# A nanobody against an ArsR/SmtB metalloregulator

The target is a metalloregulator ArsR/SmtB family transcription factor from Mesorhizobium sp. INR15.

Target sequence: MNYARKRIAEIKEDRRKAISRDVSVPKCAAILTALAHPTRLLMMVYLLEGDATVADLLANVGGSRSGLSQHLKEMREIGLIDSRSEGTWRIYFCNSNEARIIVRWLEKLADQGKILQNSFIS

Starting nanobody, numbered sequentially: EVQLVESGGGQVETGGSLRLSCQASGSLSILNLMAWFRQRPGKEREFVATIKIKSGSTTYGSSVKGRFTISRDNAKSTVYLQMNSLKPEDTAVYYCYASRRPYSSWGQGTQVTVSS

The two are predicted to dock like this:
Amino acid sequence: MNYARKRIAEIKEDRRKAISRDVSVPKCAAILTALAHPTRLLMMVYLLEGDATVADLLANVGGSRSGLSQHLKEMREIGLIDSRSEGTWRIYFCNSNEARIIVRWLEKLADQGKILQNSFIS
Amino acid sequence: EVQLVESGGGQVETGGSLRLSCQASGSLSILNLMAWFRQRPGKEREFVATIKIKSGSTTYGSSVKGRFTISRDNAKSTVYLQMNSLKPEDTAVYYCYASRRPYSSWGQGTQVTVSS
């Protein structure tokens, strides 16, 4: 291997690592922070199955309409979800491929009993 | 659009029971879920109980868990809310809700009054 080829590969690897840390780490932290609430996590699980209205989300995760509206605002501000108007309906959907991957992976781990949890068995 | 018709509301004494019914205008199989909501006097509409149509899984609001049971009859396209151990705080208009994602439908509501 000649020195020039080895040096070029090192420079590309350094650039990739630097870009990943600067861009992806803060974004990953924001996504994890937004998902670090039982209600918002359940809302994401439901939205990955299909788009939904606020009433549909309430029927799945419970709580008050005002509380759920606050969660929707927070998730939308970070970019996890967005909404569209169809007639009189406001329809929400997942708008983050990164959040989709994280939530799907968490679902797989939970199904396999690999997520840390209380020692209770129900 | 799915049409929903509630019935079974009325007046009952504290500790009593009622069963609400909600008949859908078509097969339940086209729906993702059906649910009951209620609106107590001076309060916003709140979640009571849900049944997911395909899986049959159920979820309840914390104030009714253990006292209310949601169930369904697919042949009659009907969902029920069995309400036991009723309290004055359960006085509300109860609404049937159906989701055929991403759209939803509401019933007109049925009054439940629990007297002391």

Every structure and every effect on binding described here is computed rather than measured.

## The binder's CDR1 and CDR3

Q: Would L33R/R101N be expected to mature affinity?

A: No, predicted affinity falls far below that of the starting design, our first baseline. In that design, the binder's Leu33 in CDR1 rests against the target's helical Ala59. Arg101 in CDR3 hydrogen-bonds to the backbone of the target's Tyr46, Gly50 and Asp51 and forms a salt bridge with its Glu49. Asparagine is shorter and uncharged, so it probably cannot do the same. However, the candidate has no reliable modelled placement, and this pair alone cannot tell us which replacement is responsible.

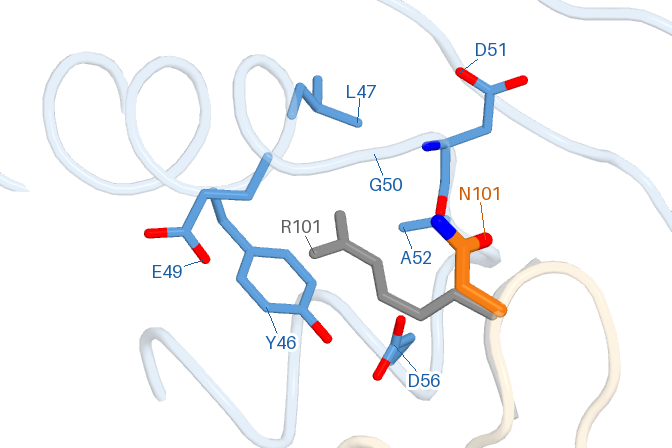
R101N laid onto the baseline's pose near target Tyr46, Glu49, Gly50 and Asp51, with the old side chain gray, the new one orange and target residues blue. Each close-up shows one of several predicted models, with close polar atoms joined by dashes; the text goes by what most predictions agree on, which may be fewer bonds.

Q: Assume L33R is introduced alone. Is binding predicted to drop?

A: Yes, it is predicted to drop steeply, and the binder again has no dependable position. Leucine offers a nonpolar surface to the methyl group of the target's Ala59, and a long, charged arginine seems a poor substitute. Because L33R is so damaging alone, the previous candidate tells us little about R101N.

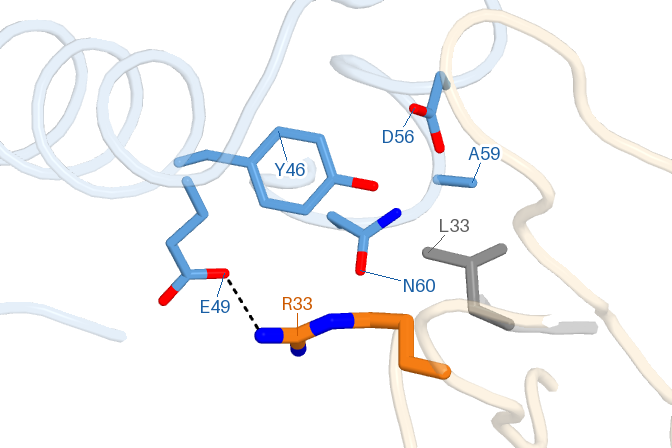
L33R beside target Asp56, Ala59 and Asn60.

Q: Briefly, what does A35R/S104F do to binding?

A: It greatly impairs predicted binding. In the baseline, the binder's Ala35 only grazes the target's Ala59, and its Ser104 brushes target Thr53 and Trp89. A light contact need not mean spare room, and either bulky replacement might crowd the interface. With no trustworthy structure for the candidate, that remains a guess.

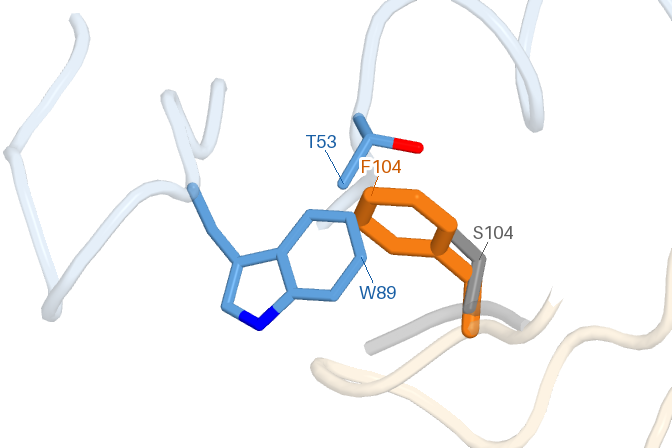
S104F laid onto the baseline's pose beside target Thr53 and Trp89.

## Along the CDR3 loop

Q: Would P102S/S104A count as an affinity-maturing change?

A: No, it severely erodes predicted affinity and leaves the binding arrangement uncertain. The binder's Pro102 normally sits against the target's Asp51 and Ile91. Serine would give up both proline's nonpolar ring and its restraint on the backbone, while alanine at 104 removes a hydroxyl. Either loss could contribute.

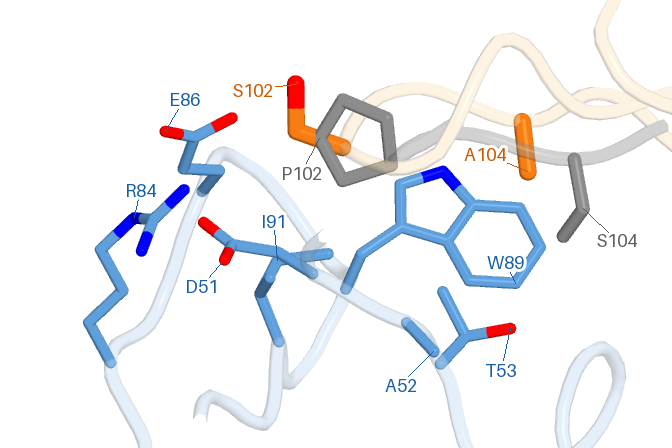
P102S/S104A near target Asp51, Thr53, Trp89 and Ile91.

Q: Suppose Y97R/P102F is introduced. Should we expect binding to drop?

A: Yes, a large drop is predicted, with no convincing complex. The baseline's Tyr97 lies against the target's helical Ala55 and Asp56 and hydrogen-bonds to the backbone of the latter. Arginine might look attractive beside an aspartate, but it lacks the ring that does this packing. Phenylalanine at 102 also removes the binder's proline, so the two effects cannot be separated.

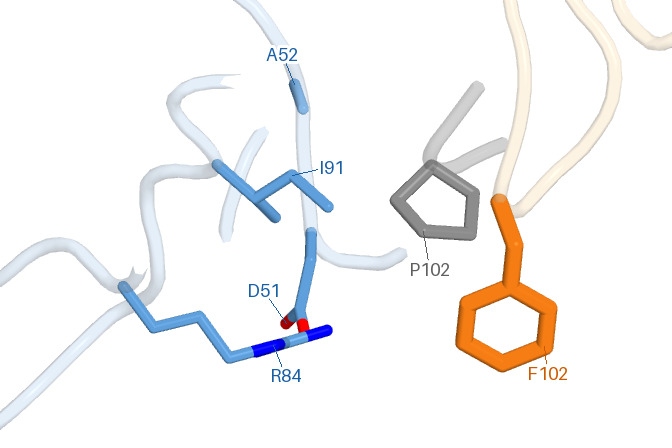
P102F laid onto the baseline's pose near target Asp51, Arg84 and Ile91.

Q: In short, how does S99Y/P102M affect binding?

A: It impairs modelled binding badly, and no clear placement emerges. The binder's small Ser99 hydrogen-bonds to the target's Asp56, and tyrosine would hold its hydroxyl much farther out. Methionine keeps position 102 nonpolar but is flexible. All three candidates lacking Pro102 fare poorly, which suggests that its ring matters, although each carries a second replacement.

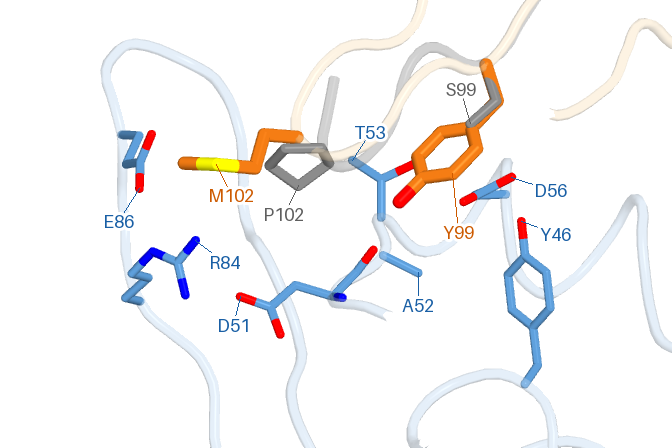
S99Y/P102M laid onto the baseline's pose near target Asp51, Thr53 and Asp56.

Q: Would Y103I mature affinity?

A: No, predicted affinity stays about flat, and the baseline is unchanged. The binder's Tyr103 hydrogen-bonds to the target's Glu86 and lies across its strand residues Glu86, Trp89 and Ile91. Isoleucine keeps no consistent contact. Elsewhere, the binder's Asn32 and Lys52 gain hydrogen bonds to target Tyr46 and Asn60 respectively, and its Ser104 settles against target Trp89. These gains may offset the loss.

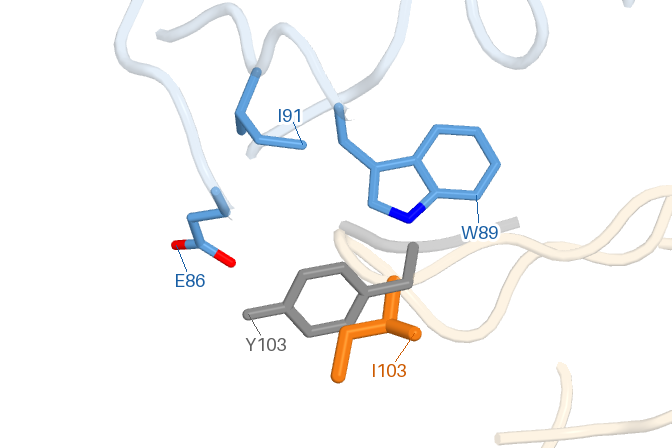
Y103I beside target Glu86, Trp89 and Ile91.

Q: If Y97S is introduced, is binding predicted to drop?

A: Yes, it is predicted to fall sharply, and the binder can no longer be placed with confidence. This single replacement isolates the binder's Tyr97. Serine keeps a hydroxyl but loses the ring and its reach, so packing against the target's Ala55 and Asp56 is probably an important part of what tyrosine supplies.

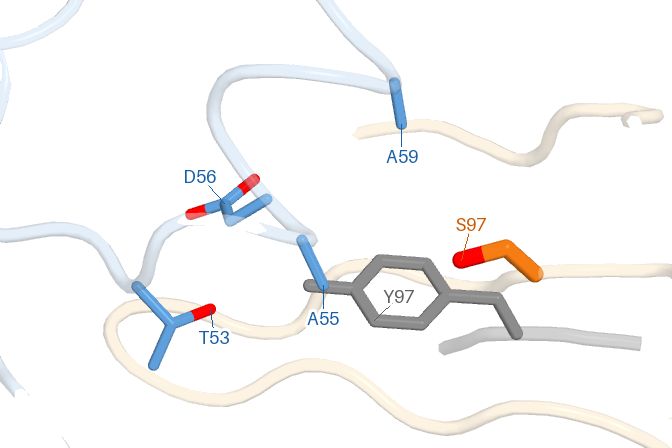
Y97S near target Thr53, Ala55 and Asp56.

## Around the target's Trp89

Q: Briefly, what does N32D/S104G mean for binding?

A: It improves predicted binding, and this candidate becomes the baseline. Binder position 32 has no persistent target contact as either asparagine or aspartate. Where Ser104 brushed the target's Thr53 and Trp89, Gly104 brushes only Trp89, and the binder's Tyr97 loses its hydrogen bond to the backbone of target Asp56. The contacts do not explain the gain, and neither replacement can be credited alone.

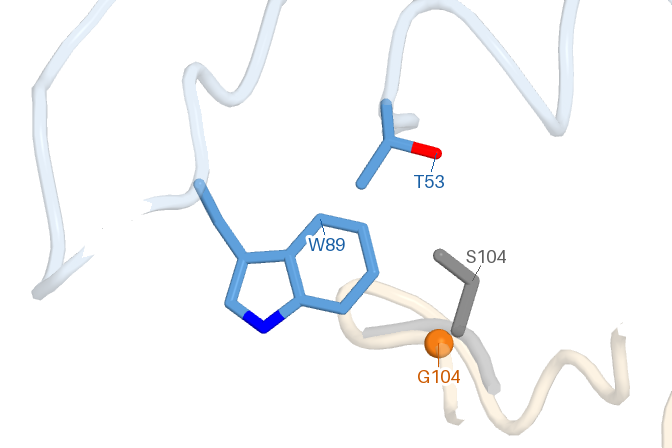
S104G beside target Thr53 and Trp89.

Q: Would Y103V be an affinity-maturing change on this baseline?

A: No, computed affinity is about the same, so tyrosine stays. Valine rests on the target's Trp89 but gives up the contacts with its Glu86 and Ile91, while the binder's framework Glu44 picks up contact with target Ser66. As with isoleucine, a branched nonpolar side chain is tolerated, suggesting that the tyrosine's hydrogen bond is dispensable.

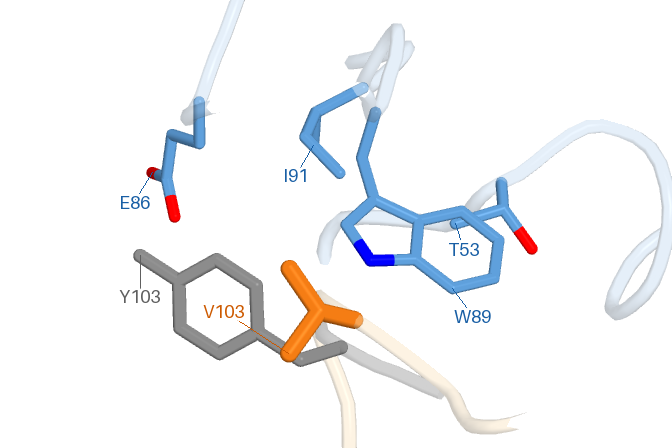
Y103V near target Glu86, Trp89 and Ile91.

Q: Assume R101E/G104S is introduced. Is binding expected to drop?

A: Yes, the predicted loss is large, and the complex is poorly defined. The binder's Arg101 hydrogen-bonds to the backbone of target Tyr46, Gly50 and Asp51. Glutamate cannot donate such bonds and would bring negative charge toward the target's Glu49 and Asp51. That makes R101E the likelier cause, since the starting design accommodates Ser104, though the pair does not prove it.

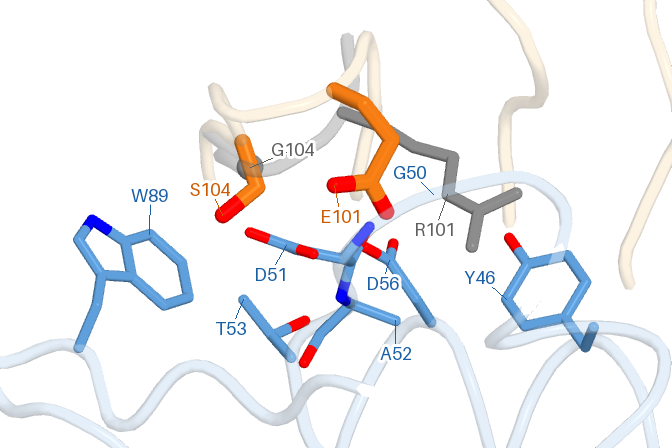
R101E/G104S laid onto the baseline's pose near target Tyr46, Gly50, Asp51 and Trp89.

## Around the target's Ala59 and Asn60

Q: How does K52L/S105T change binding?

A: It has essentially no predicted effect and is not carried forward. The binder's Lys52 in CDR2 hydrogen-bonds to the target's Asn60, which nonpolar leucine merely skims. The binder's Ser105 has no lasting contact, and threonine there just reaches target Trp89. Either the lost bond is worth little or the two replacements offset each other.

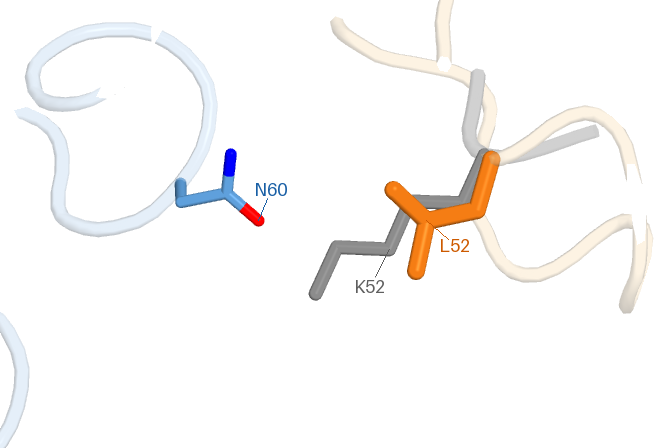
K52L beside target Asn60.

Q: Would T50F/R101M be considered affinity-maturing?

A: No, it strongly erodes predicted affinity, leaving no reliable arrangement to inspect. The binder's Thr50 touches the target's Ala59 and hydrogen-bonds to its backbone, whereas phenylalanine is much larger and has no hydroxyl. Methionine at 101 might preserve some of arginine's packing against target Tyr46 and Gly50, but not its side-chain hydrogen bonds. Both replacements are plausible causes.

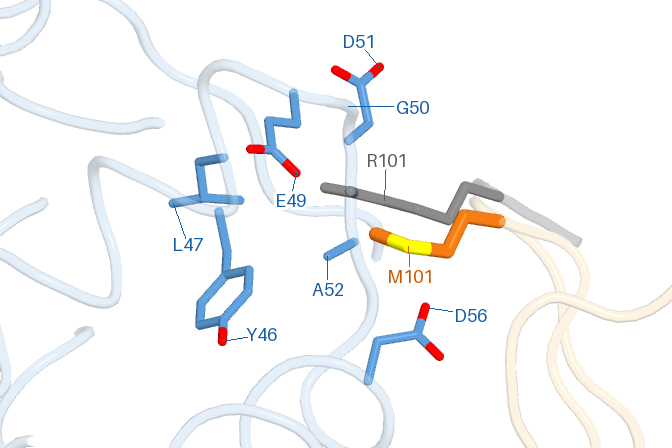
R101M near target Tyr46, Gly50 and Asp51.

Q: Suppose L33F is introduced. Is binding predicted to drop?

A: No, it is predicted to rise, and Phe33 joins Asp32 and Gly104 in the baseline. Leucine rests only on the target's Ala59, while phenylalanine covers both Asp56 and Ala59. A broad, uncharged ring appears to suit this helical surface, where arginine did poorly. Other contacts shift too: the binder's Glu44 gains a hydrogen bond to the backbone of target Arg65, its Thr50 loses the bond to target Ala59, and its Tyr97 stops packing against target Asp56.

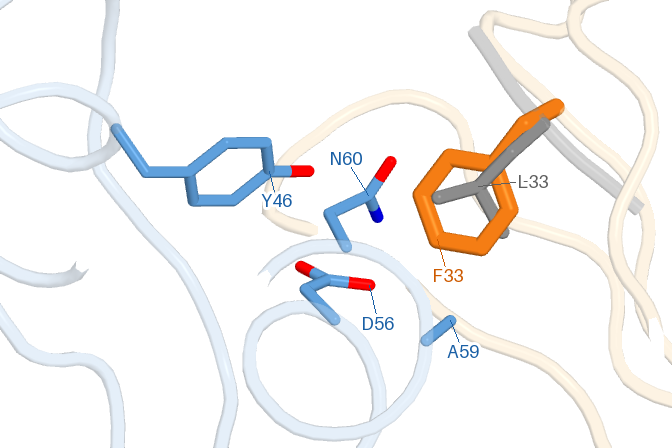
L33F beside target Asp56 and Ala59.

Q: Briefly, what happens to binding with F33Y/R101L?

A: Predicted binding is heavily impaired, and the binder's position becomes uncertain. Tyrosine adds a hydroxyl to the ring lying on the target's Asp56 and Ala59. Leucine at 101 cannot reproduce arginine's hydrogen bonds to the backbone of target Tyr46, Gly50 and Asp51. The result matches the other candidates lacking Arg101, but a cost from Tyr33 cannot be excluded.

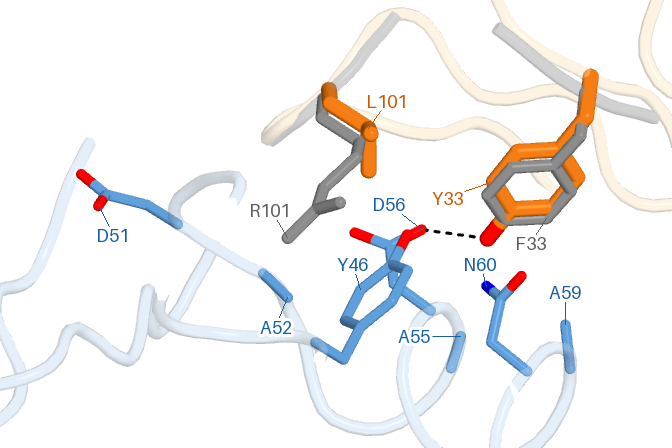
F33Y/R101L laid onto the baseline's pose near target Tyr46, Asp51, Asp56 and Ala59.

Q: Would K52R/G104S mature affinity?

A: Yes, predicted affinity improves, and both replacements enter the baseline. The binder's Lys52 by now only grazes the target's Asn60, whereas arginine, with its longer reach, hydrogen-bonds to it. Gly104 hardly meets target Trp89, but the restored Ser104 hydrogen-bonds to it through both backbone and side chain. The binder's Tyr103 gains packing against target Trp89 and Ile91, while its Tyr97 and Trp106 lose theirs against Trp89. The new hydrogen bonds may explain the gain, though each replacement's share is unknown.

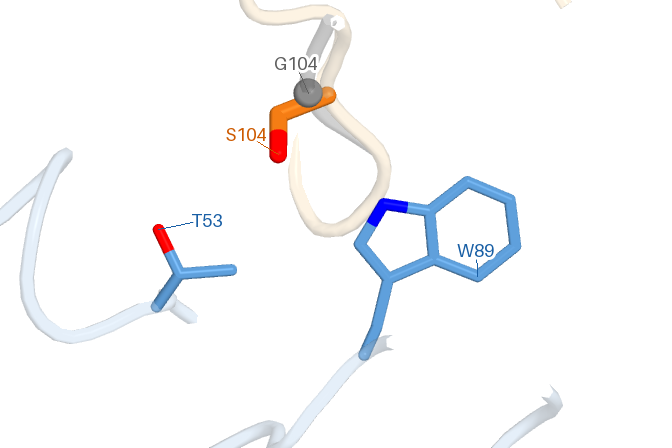
G104S beside target Thr53 and Trp89.

## The whole interface

The best design overall carries N32D/L33F/K52R, with position 104 back to its original serine. It is predicted to bind far better than the starting nanobody, and its interface is modelled with confidence.

Final sequence: EVQLVESGGGQVETGGSLRLSCQASGSLSILDFMAWFRQRPGKEREFVATIRIKSGSTTYGSSVKGRFTISRDNAKSTVYLQMNSLKPEDTAVYYCYASRRPYSSWGQGTQVTVSS

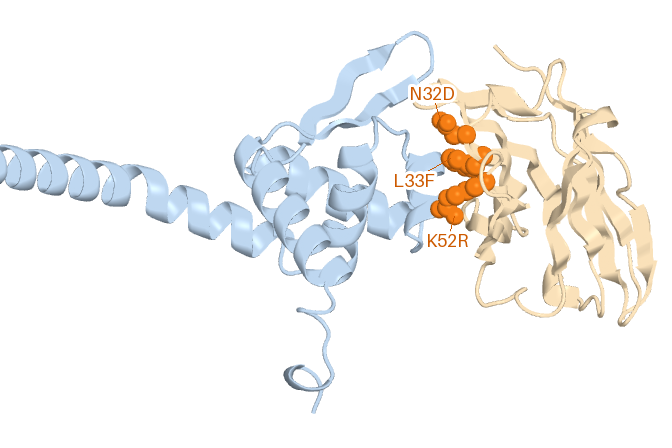
The final complex, with the target pale blue, the binder pale orange and the side chains that differ from the start as orange spheres.

Against the target's helical Ala55, Asp56, Leu58 and Ala59, the predictions favor aromatic side chains. The binder's Phe33 and Tyr97 have the clearest support, since single replacements test both, and its framework Phe37, Phe47 and Trp106 complete the patch without having been varied.

Around that patch, the predictions favor keeping polar partners. The binder's Arg101 bonds to the backbone of target Tyr46, Gly50 and Asp51, its small Ser99 to target Asp56, and its untested Glu44 to the backbone of target Arg65 and Ser66. The binder's rigid Pro102 rests against target Asp51 and Ile91. Support for positions 99, 101 and 102 comes only from paired replacements, as does that for Asp32 and for Arg52 facing target Asn60.

Near the target's Trp89, the binder seems to have more freedom: position 103 tolerates isoleucine or valine, and both glycine and serine at 104 appear in improved candidates. The predictions argue most directly against arginine at binder position 33 and serine at 97. Less directly, they warn against giving up Arg101 or Pro102 and against placing bulky side chains at 35, 50, 99 or 104.